Side-chain preferences of a nanobody designed against PCu(A)C

The target was the copper chaperone PCu(A)C from Thermanaerothrix, with the sequence: MLTSSSSHDSHSMNPQAESTETTSTAVYMVIRNLGRTPDRLVEVSTDMAAKSEIHQTVRSGDMMQMQPISALEIPPQGEVRLEPGGYHIMLMGLRQSLRVGDSLILTLNFEKSGRVEVKVTVRQP

The starting nanobody, numbered sequentially along its chain, was: EVQLVESGGGLVKPGGSLRLSCAASGFSISHYGLAWFRQAPGKEREFVSAISTDGSTYYADSVKGRFTISRDNAKNSLYLQMNSLRAEDTAVYYCAAFYILIDGGLSGNNFGYWGQGTLVTVSS

Here is the predicted structure of the unmutated complex.
């Protein structure tokens, strides 16, 4: 599990030995829009993963399912929290193992504000 | 010419107060979120406080209750009132104007304006 500005421990992954694309992790952060108009997070990328998606957790009783979304609206003068059980960024096909204390650069592409790079620190779940 | 210029830094004893100012020219701050960041020697730049266009405020935990951010759109200026100063507050303080803030910090290529900084030294 990864969060911006926080340390993450390693995840317990046991994929087939030859594939790095079987390893995935979640990224959490708080995104604040300090401006007067809404903005939208429309794309996420990093050199450390084959694929990056914005996901929403959908609950139905005791079932939880994660679904990709194409954009995440950040309300004007407001915030969106990416947190367990809610919205998050999913990194899939990690190109190498992540250890607690490692960091990676994540590029967030906002429809109006453009690209923002953030340092994400790996921490224990 | 677009500029952000900080002022009001100086030497102050622990427990003292300072008021920082940031004057903008060449653009209207009314369209931007505004923030203070600081950088101590040998450390990464860190978030201090932010204020949105509607006046909502955000503070790093280390300064909550001691620092107050404010803006005056008519004077095109941003302020930081710093009370109960500690040695750990010693840093160059920067003002910035931008729209998106992530986890109390801003990094990367988001287009915004930054000042040159003003030094605050808290020492006996």
């Amino acid at each position: 599990m990864l969060t911006s500005s926080s340390s993450h421990d390693s995840h317990s992954m046991n994929p087939q030995a030859e594939s790095t694309e079987t390893t995935s992790t979640a990224v959490y952060m708080v995104i604040r829009n300090l401006g007067r108009t809404p903005d939208r997070l429309v794309e996420v990328s990093t050199d450390m993963a084959a694929k990056s998606e914005i996901h929403q957790t959908v609950r139905s009783g005791d079932m939880m399912q994660m679904q990709p979304i194409s954009a995440l609206e950040i309300p004007p003068q407001g915030e969106v929290r990416l947190e367990p059980g809610g919205y998050h960024i999913m990194l899939m096909g990690l190109r190498q193992s992540l250890r607690v204390g490692d960091s990676l650069i994540l590029t967030l592409n906002f429809e109006k504000s453009g690209r923002v790079e953030v340092k994400v620190t790996v921490r224990q779940p | 010419e677009v500029q952000l210029v900080e002022s009001g830094g100086g030497l102050v004893k622990p427990g003292g107060s300072l008021r920082l100012s940031c004057a903008a020219s060449g653009f209207s701050i009314s369209h931007y979120g505004l923030a203070w960041f600081r950088q101590a020697p040998g450390k990464e730049r860190e978030f201090v406080s932010a204020i949105s266009t509607d006046g909502s405020t955000y503070y790093a935990d280390s300064v909550k209750g001691r620092f107050t951010i404010s803006r005056d759109n008519a004077k095109n200026s941003l302020y930081l009132q710093m009370n109960s100063l500690r040695a750990e507050d010693t840093a160059v303080y920067y003002c910035a104007a931008f729209y998106i803030l992530i986890d109390g910090g801003l990094s990367g290529n988001n287009f915004g304006y930054w000042g040159q900084g003003t030094l605050v030294t808290v020492s006996s």

All structures and binding outcomes described here were computed, and none was measured.

The first mutant carried G33A in CDR1, and its predicted binding fell far below that of the starting design. Binder Gly33 had only grazed target Leu34, yet with alanine the nanobody could no longer be placed reliably. The site may have lacked room for even a methyl group, or needed a backbone conformation open only to glycine.

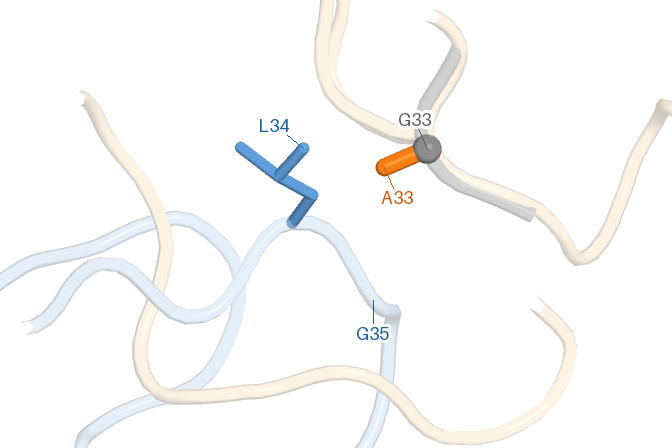
G33A overlaid on the earlier pose, with the old residue in gray, the new one in orange, and target Leu34 and Gly35 in blue. Throughout, dashed lines are the polar contacts of just the one model drawn; the description keeps to bonds found in a majority of the models.

The predicted outcome of I102L in CDR3 was a much less stable complex. Binder Ile102 had nestled against Met29, Leu108, Phe110 and Val118, a hydrophobic cluster on the target's strands, whereas the mutant had no dependable pose. Since leucine is equally large and similarly nonpolar, the difference probably lay in shape: isoleucine branches at the β-carbon, which also favors an extended backbone.

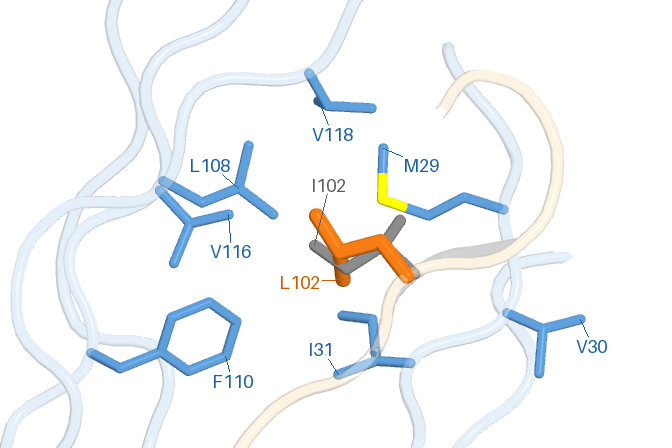
I102L among target Met29, Ile31, Leu108, Phe110 and Val118.

All told, the Y58D mutant was expected to bind far more weakly than the start. Binder Tyr58, in CDR2, had lain against target Arg32 and Leu34, and no convincing complex emerged with aspartate. A carboxylate can pair with arginine, but this short side chain presumably could not replace the broad surface of the ring.

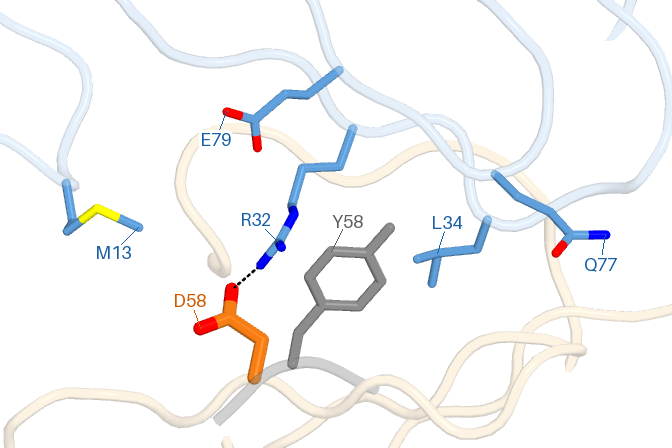
Y58D near target Arg32, Leu34, Gln77 and Glu79.

The model indicated that I100M with D103F greatly weakened the interface. Binder Ile100 had contacted target Asn33 and Phe110, while binder Asp103 had touched target Met29 and Val30 and hydrogen-bonded to the latter's backbone. The changes flanked Ile102 in CDR3, and the uncertain placement that followed could not be assigned to either alone.

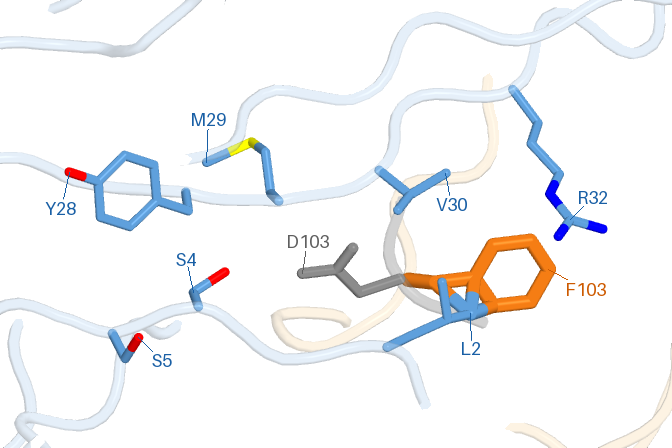
D103F with target Tyr28, Met29, Val30 and Arg32.

With G33L on the binder, predicted binding dropped sharply relative to the start. Glycine's glancing contact with target Leu34 gave way to an ill-defined complex. As alanine had done the same, this position seemed to tolerate neither a small side chain nor a large one.

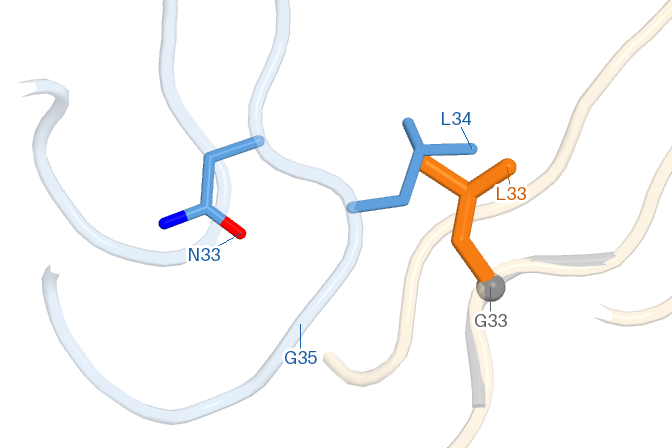
G33L overlaid on the earlier pose, beside target Asn33, Leu34 and Gly35.

The computed result of Y58S with F98V was severe destabilization. Both of the binder's original rings had rested on target Leu34, with Tyr58 also reaching target Arg32, and the smaller replacements yielded no trustworthy pose. Lost cover around that leucine was a plausible cause, although the two changes were not tested separately.

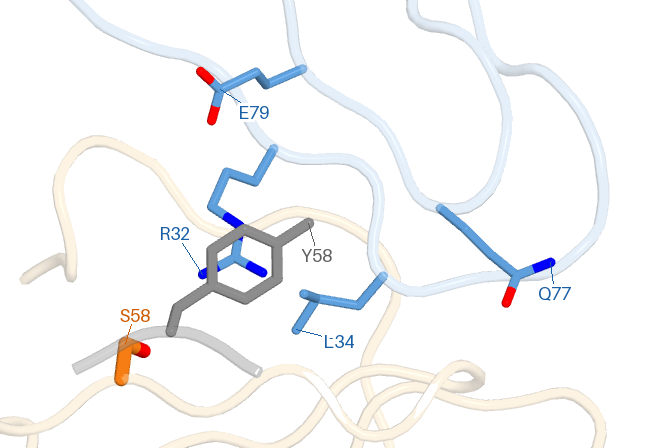
Y58S near target Arg32, Leu34, Gln77 and Glu79.

Overall, the Y58H mutant was predicted to bind more weakly than the start, which remained the incumbent. Histidine kept the contact with target Arg32 but lost that with Leu34, and the nanobody shifted. The penalty was milder than with aspartate, suggesting that a smaller, more polar ring supplied part of what tyrosine had offered.

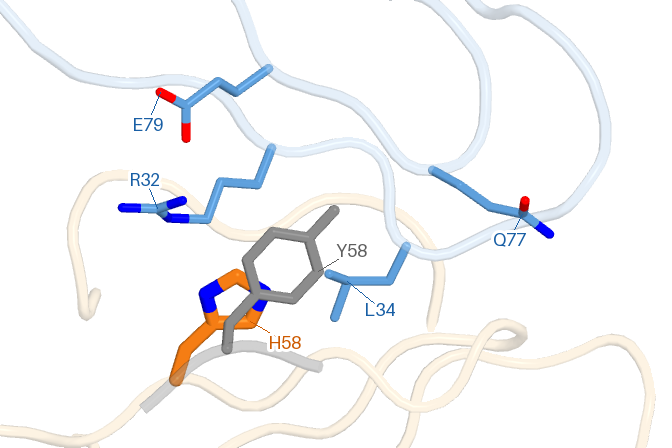
Y58H with target Arg32, Leu34, Gln77 and Glu79.

According to the model, Y99N strengthened the interface, and this mutant became the incumbent. Binder Asn99 retained the backbone hydrogen bond that tyrosine had made with target Leu34 and added packing against target Gly35. A compact side chain may have fitted more closely against this target loop.

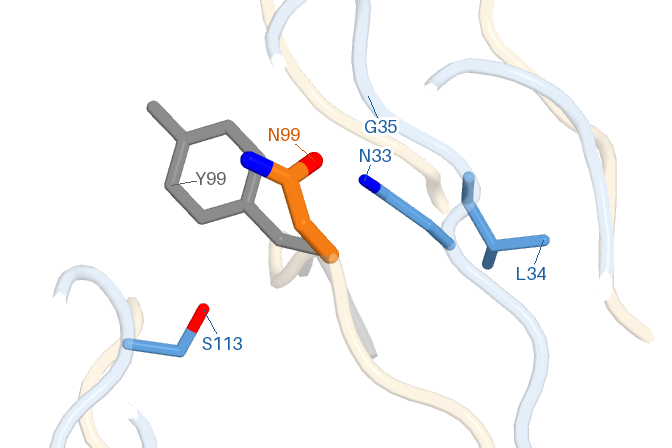
Y99N beside target Asn33, Leu34, Gly35 and Ser113.

With N99R and F111E on the binder, predicted binding stayed about level with the incumbent, which was retained. Binder Arg99 kept the backbone bond to target Leu34 but gave up Gly35, and binder residue 111 exchanged its contact with target Val116 for one with Gly114. Binder Tyr58 also lost its packing against target Leu34. The contacts did not explain why these losses cost so little.

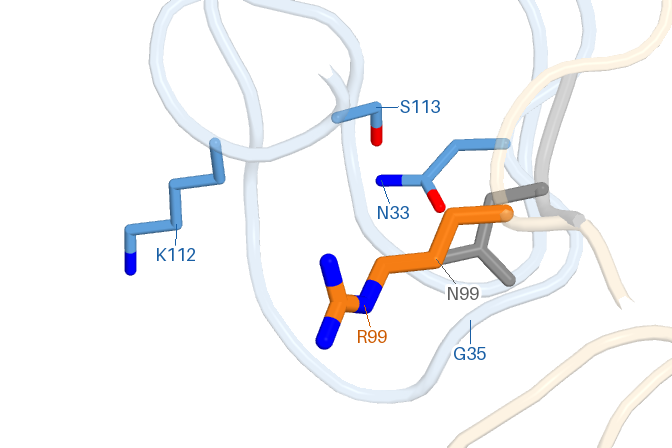
N99R, with the old binder overlaid on the new pose, near target Asn33, Gly35, Lys112 and Ser113.

The modelled outcome of S52M with L106Y was a far less stable complex. In the incumbent, binder Ser52 had touched target Leu34 and hydrogen-bonded to its backbone, while binder Leu106 had leaned on target Lys119. The mutant could not be positioned with confidence. Methionine removed a hydroxyl and both changes added bulk, so either might have been responsible.

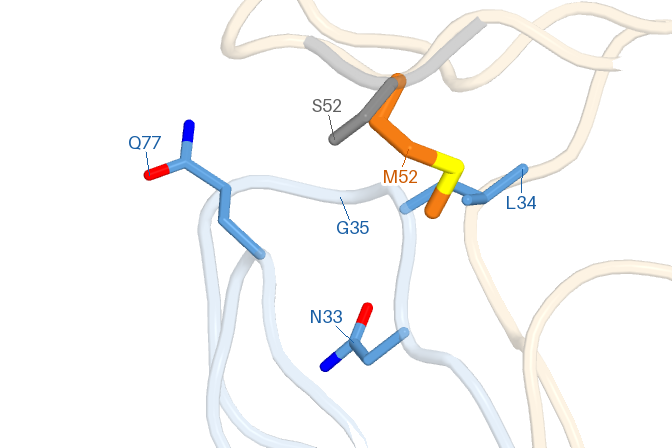
S52M overlaid on the earlier pose, with target Asn33, Leu34, Gly35 and Gln77.

On balance, the F98S mutant was expected to bind more weakly than the incumbent. Binder residue 98 only brushed target Leu34 before and after the change, but binder Ser52 lost its hydrogen bond to that residue's backbone. The ring may therefore have acted indirectly, by supporting the nanobody's loops.

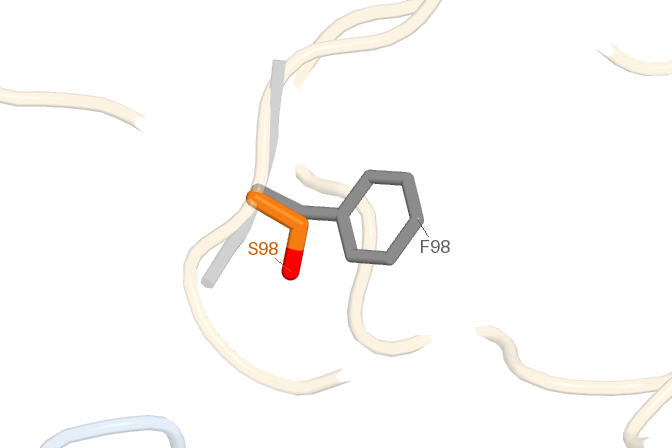
F98S, with the old binder overlaid on the new pose and no target residue near enough to be drawn.

The model suggested that Y58W weakened the interface. Tryptophan still lay against target Arg32 and Leu34, and binder Asp103 gained contacts with target Asn14 and Pro15 and a hydrogen bond to the Val30 backbone. However, binder Ser52 and Thr53 both lost hydrogen bonds to the backbone of target Leu34. The larger ring apparently kept its own contacts at the expense of its CDR2 neighbors.

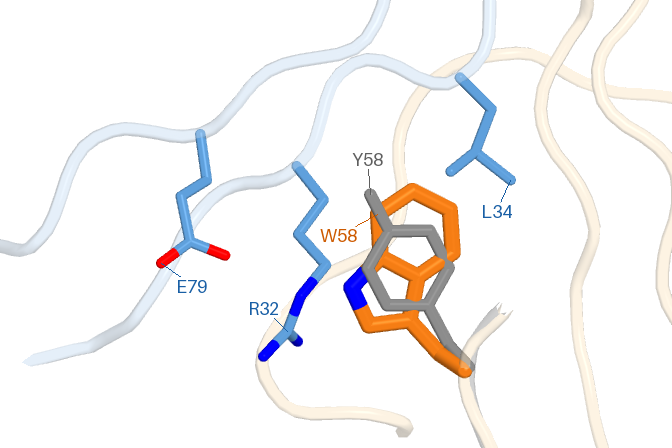
Y58W, with the old binder overlaid on the new pose, beside target Arg32, Leu34 and Glu79.

Placing N99W and I102T on the binder sent predicted binding steeply down. Binder Asn99 had engaged target Leu34 and Gly35, and binder Ile102 had met target Met29, Ile31 and Val118, but the mutant found no reliable pose. Threonine kept the β-branch while bringing a hydroxyl to a nonpolar site, a likely cost, though the bulky tryptophan could also have contributed.

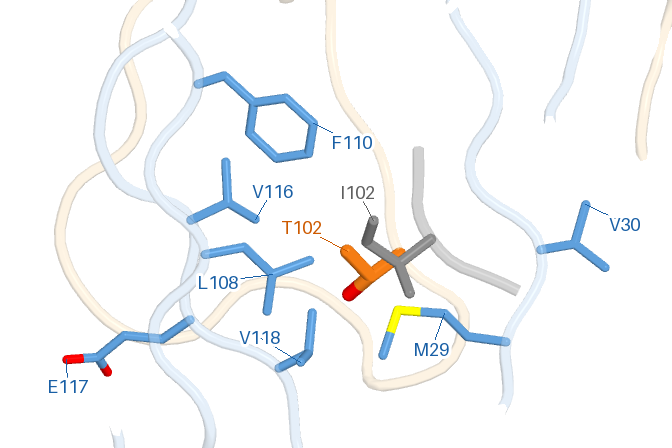
I102T overlaid on the earlier pose, among target Met29, Leu108, Phe110 and Val118.

The predicted effect of F111Y was to stabilize the complex, and the change joined Y99N in the incumbent. Binder Phe111 had rested on target Val116, whereas tyrosine made no persistent target contact, and binder Ser52 lost its hydrogen bond to the backbone of target Leu34. These contacts did not account for the gain.

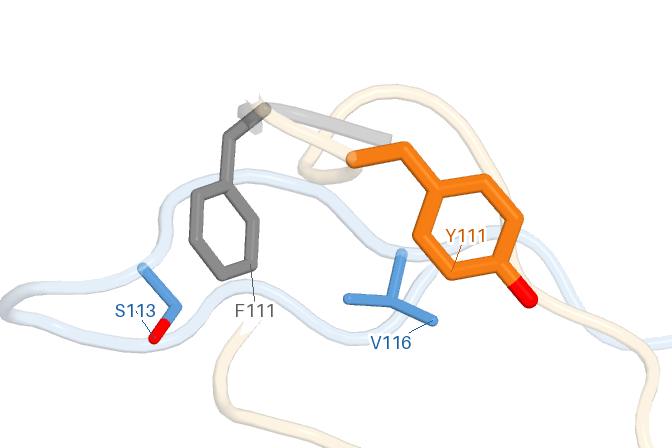
F111Y near target Ser113 and Val116.

Taken as a whole, the mutant with H31D and D54G was expected to bind more strongly, and both changes were carried forward. Binder His31 had skimmed target Gly35 and Arg36, and aspartate skimmed only Arg36. Binder Asp54 had packed against target Gln77, whereas Gly54 hydrogen-bonded to it through the backbone, and binder Ser52 gained a bond to the same glutamine. Glycine may have let CDR2 settle closer, and aspartate may have complemented the arginine's charge, but neither effect was isolated.

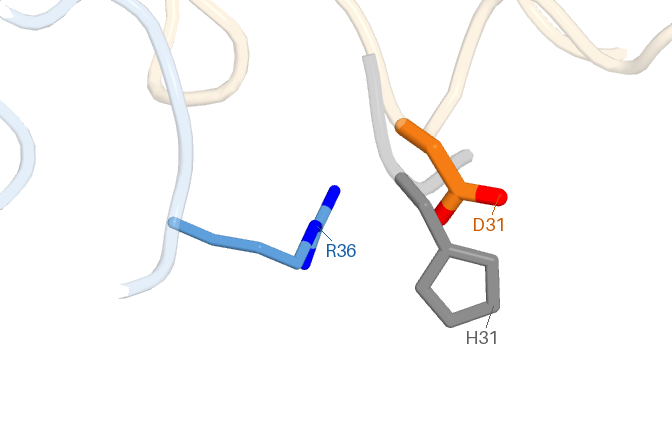
H31D beside target Arg36.

In the model, F98R with D103E weakened the interface severely. Binder Arg98, like phenylalanine, scarcely reached target Leu34. Binder Glu103 kept the backbone bond to target Val30, but lost the salt bridge that Asp103 had made with target Arg32 and lay near the like charge of target Glu79. The nanobody shifted, gaining contacts with target Lys112 and Ser113, while binder Glu44 lost its salt bridge to target Lys119 and binder Ser52 parted from target Leu34 and Gln77. A misplaced carboxylate could explain the decline, although a contribution from the new arginine could not be excluded.

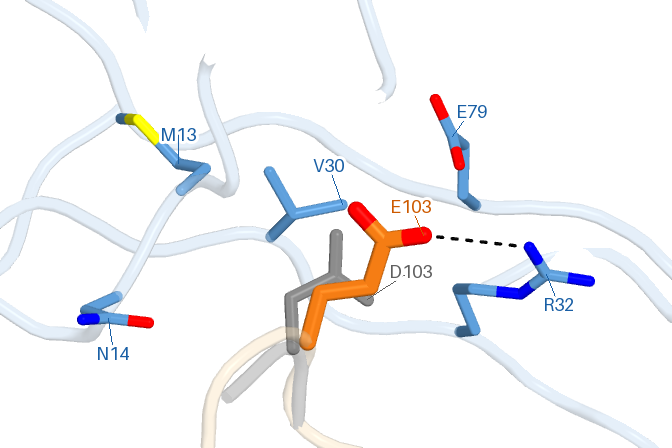
D103E with target Val30, Arg32 and Glu79.

The best design overall carried H31D, D54G, Y99N and F111Y. It ranked far above the start in predicted binding and had a confidently modelled interface, in which binder Tyr111 did rest on target Val116. Its sequence was: EVQLVESGGGLVKPGGSLRLSCAASGFSISDYGLAWFRQAPGKEREFVSAISTGGSTYYADSVKGRFTISRDNAKNSLYLQMNSLRAEDTAVYYCAAFNILIDGGLSGNNYGYWGQGTLVTVSS

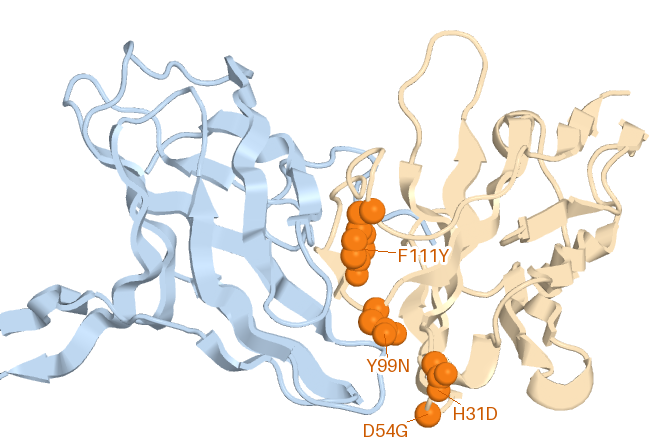
The whole final complex, with the target in pale blue, the binder in pale orange and the side chains that differ from the start as orange spheres.

The predictions favored a binder whose CDR3 ran along the target's backbone, with binder residues 99, 101 and 103 hydrogen-bonding to target Leu34, Arg32 and Val30, respectively. Nonpolar side chains at binder positions 100 to 102 supplied the packing, and position 102 preferred isoleucine even to leucine against the target's hydrophobic cluster. On either side, a compact asparagine suited position 99, and aspartate at 103 paired with target Arg32. In CDR2, the favored arrangement had Tyr58 across target Arg32 and Leu34, with the small binder residues Ser52, Thr53 and Gly54 hydrogen-bonding to target Gln77.

Elsewhere on the binder, the predictions favored glycine at 33, phenylalanine at 98 and tyrosine at 111, despite their modest direct contacts. They disfavored adding a side chain at 33, reshaping Ile102, removing the ring at 98, or making residue 58 smaller or larger. Bulkier residues at 52, 100, 103 and 106 also fared poorly, though each was tried only alongside another change.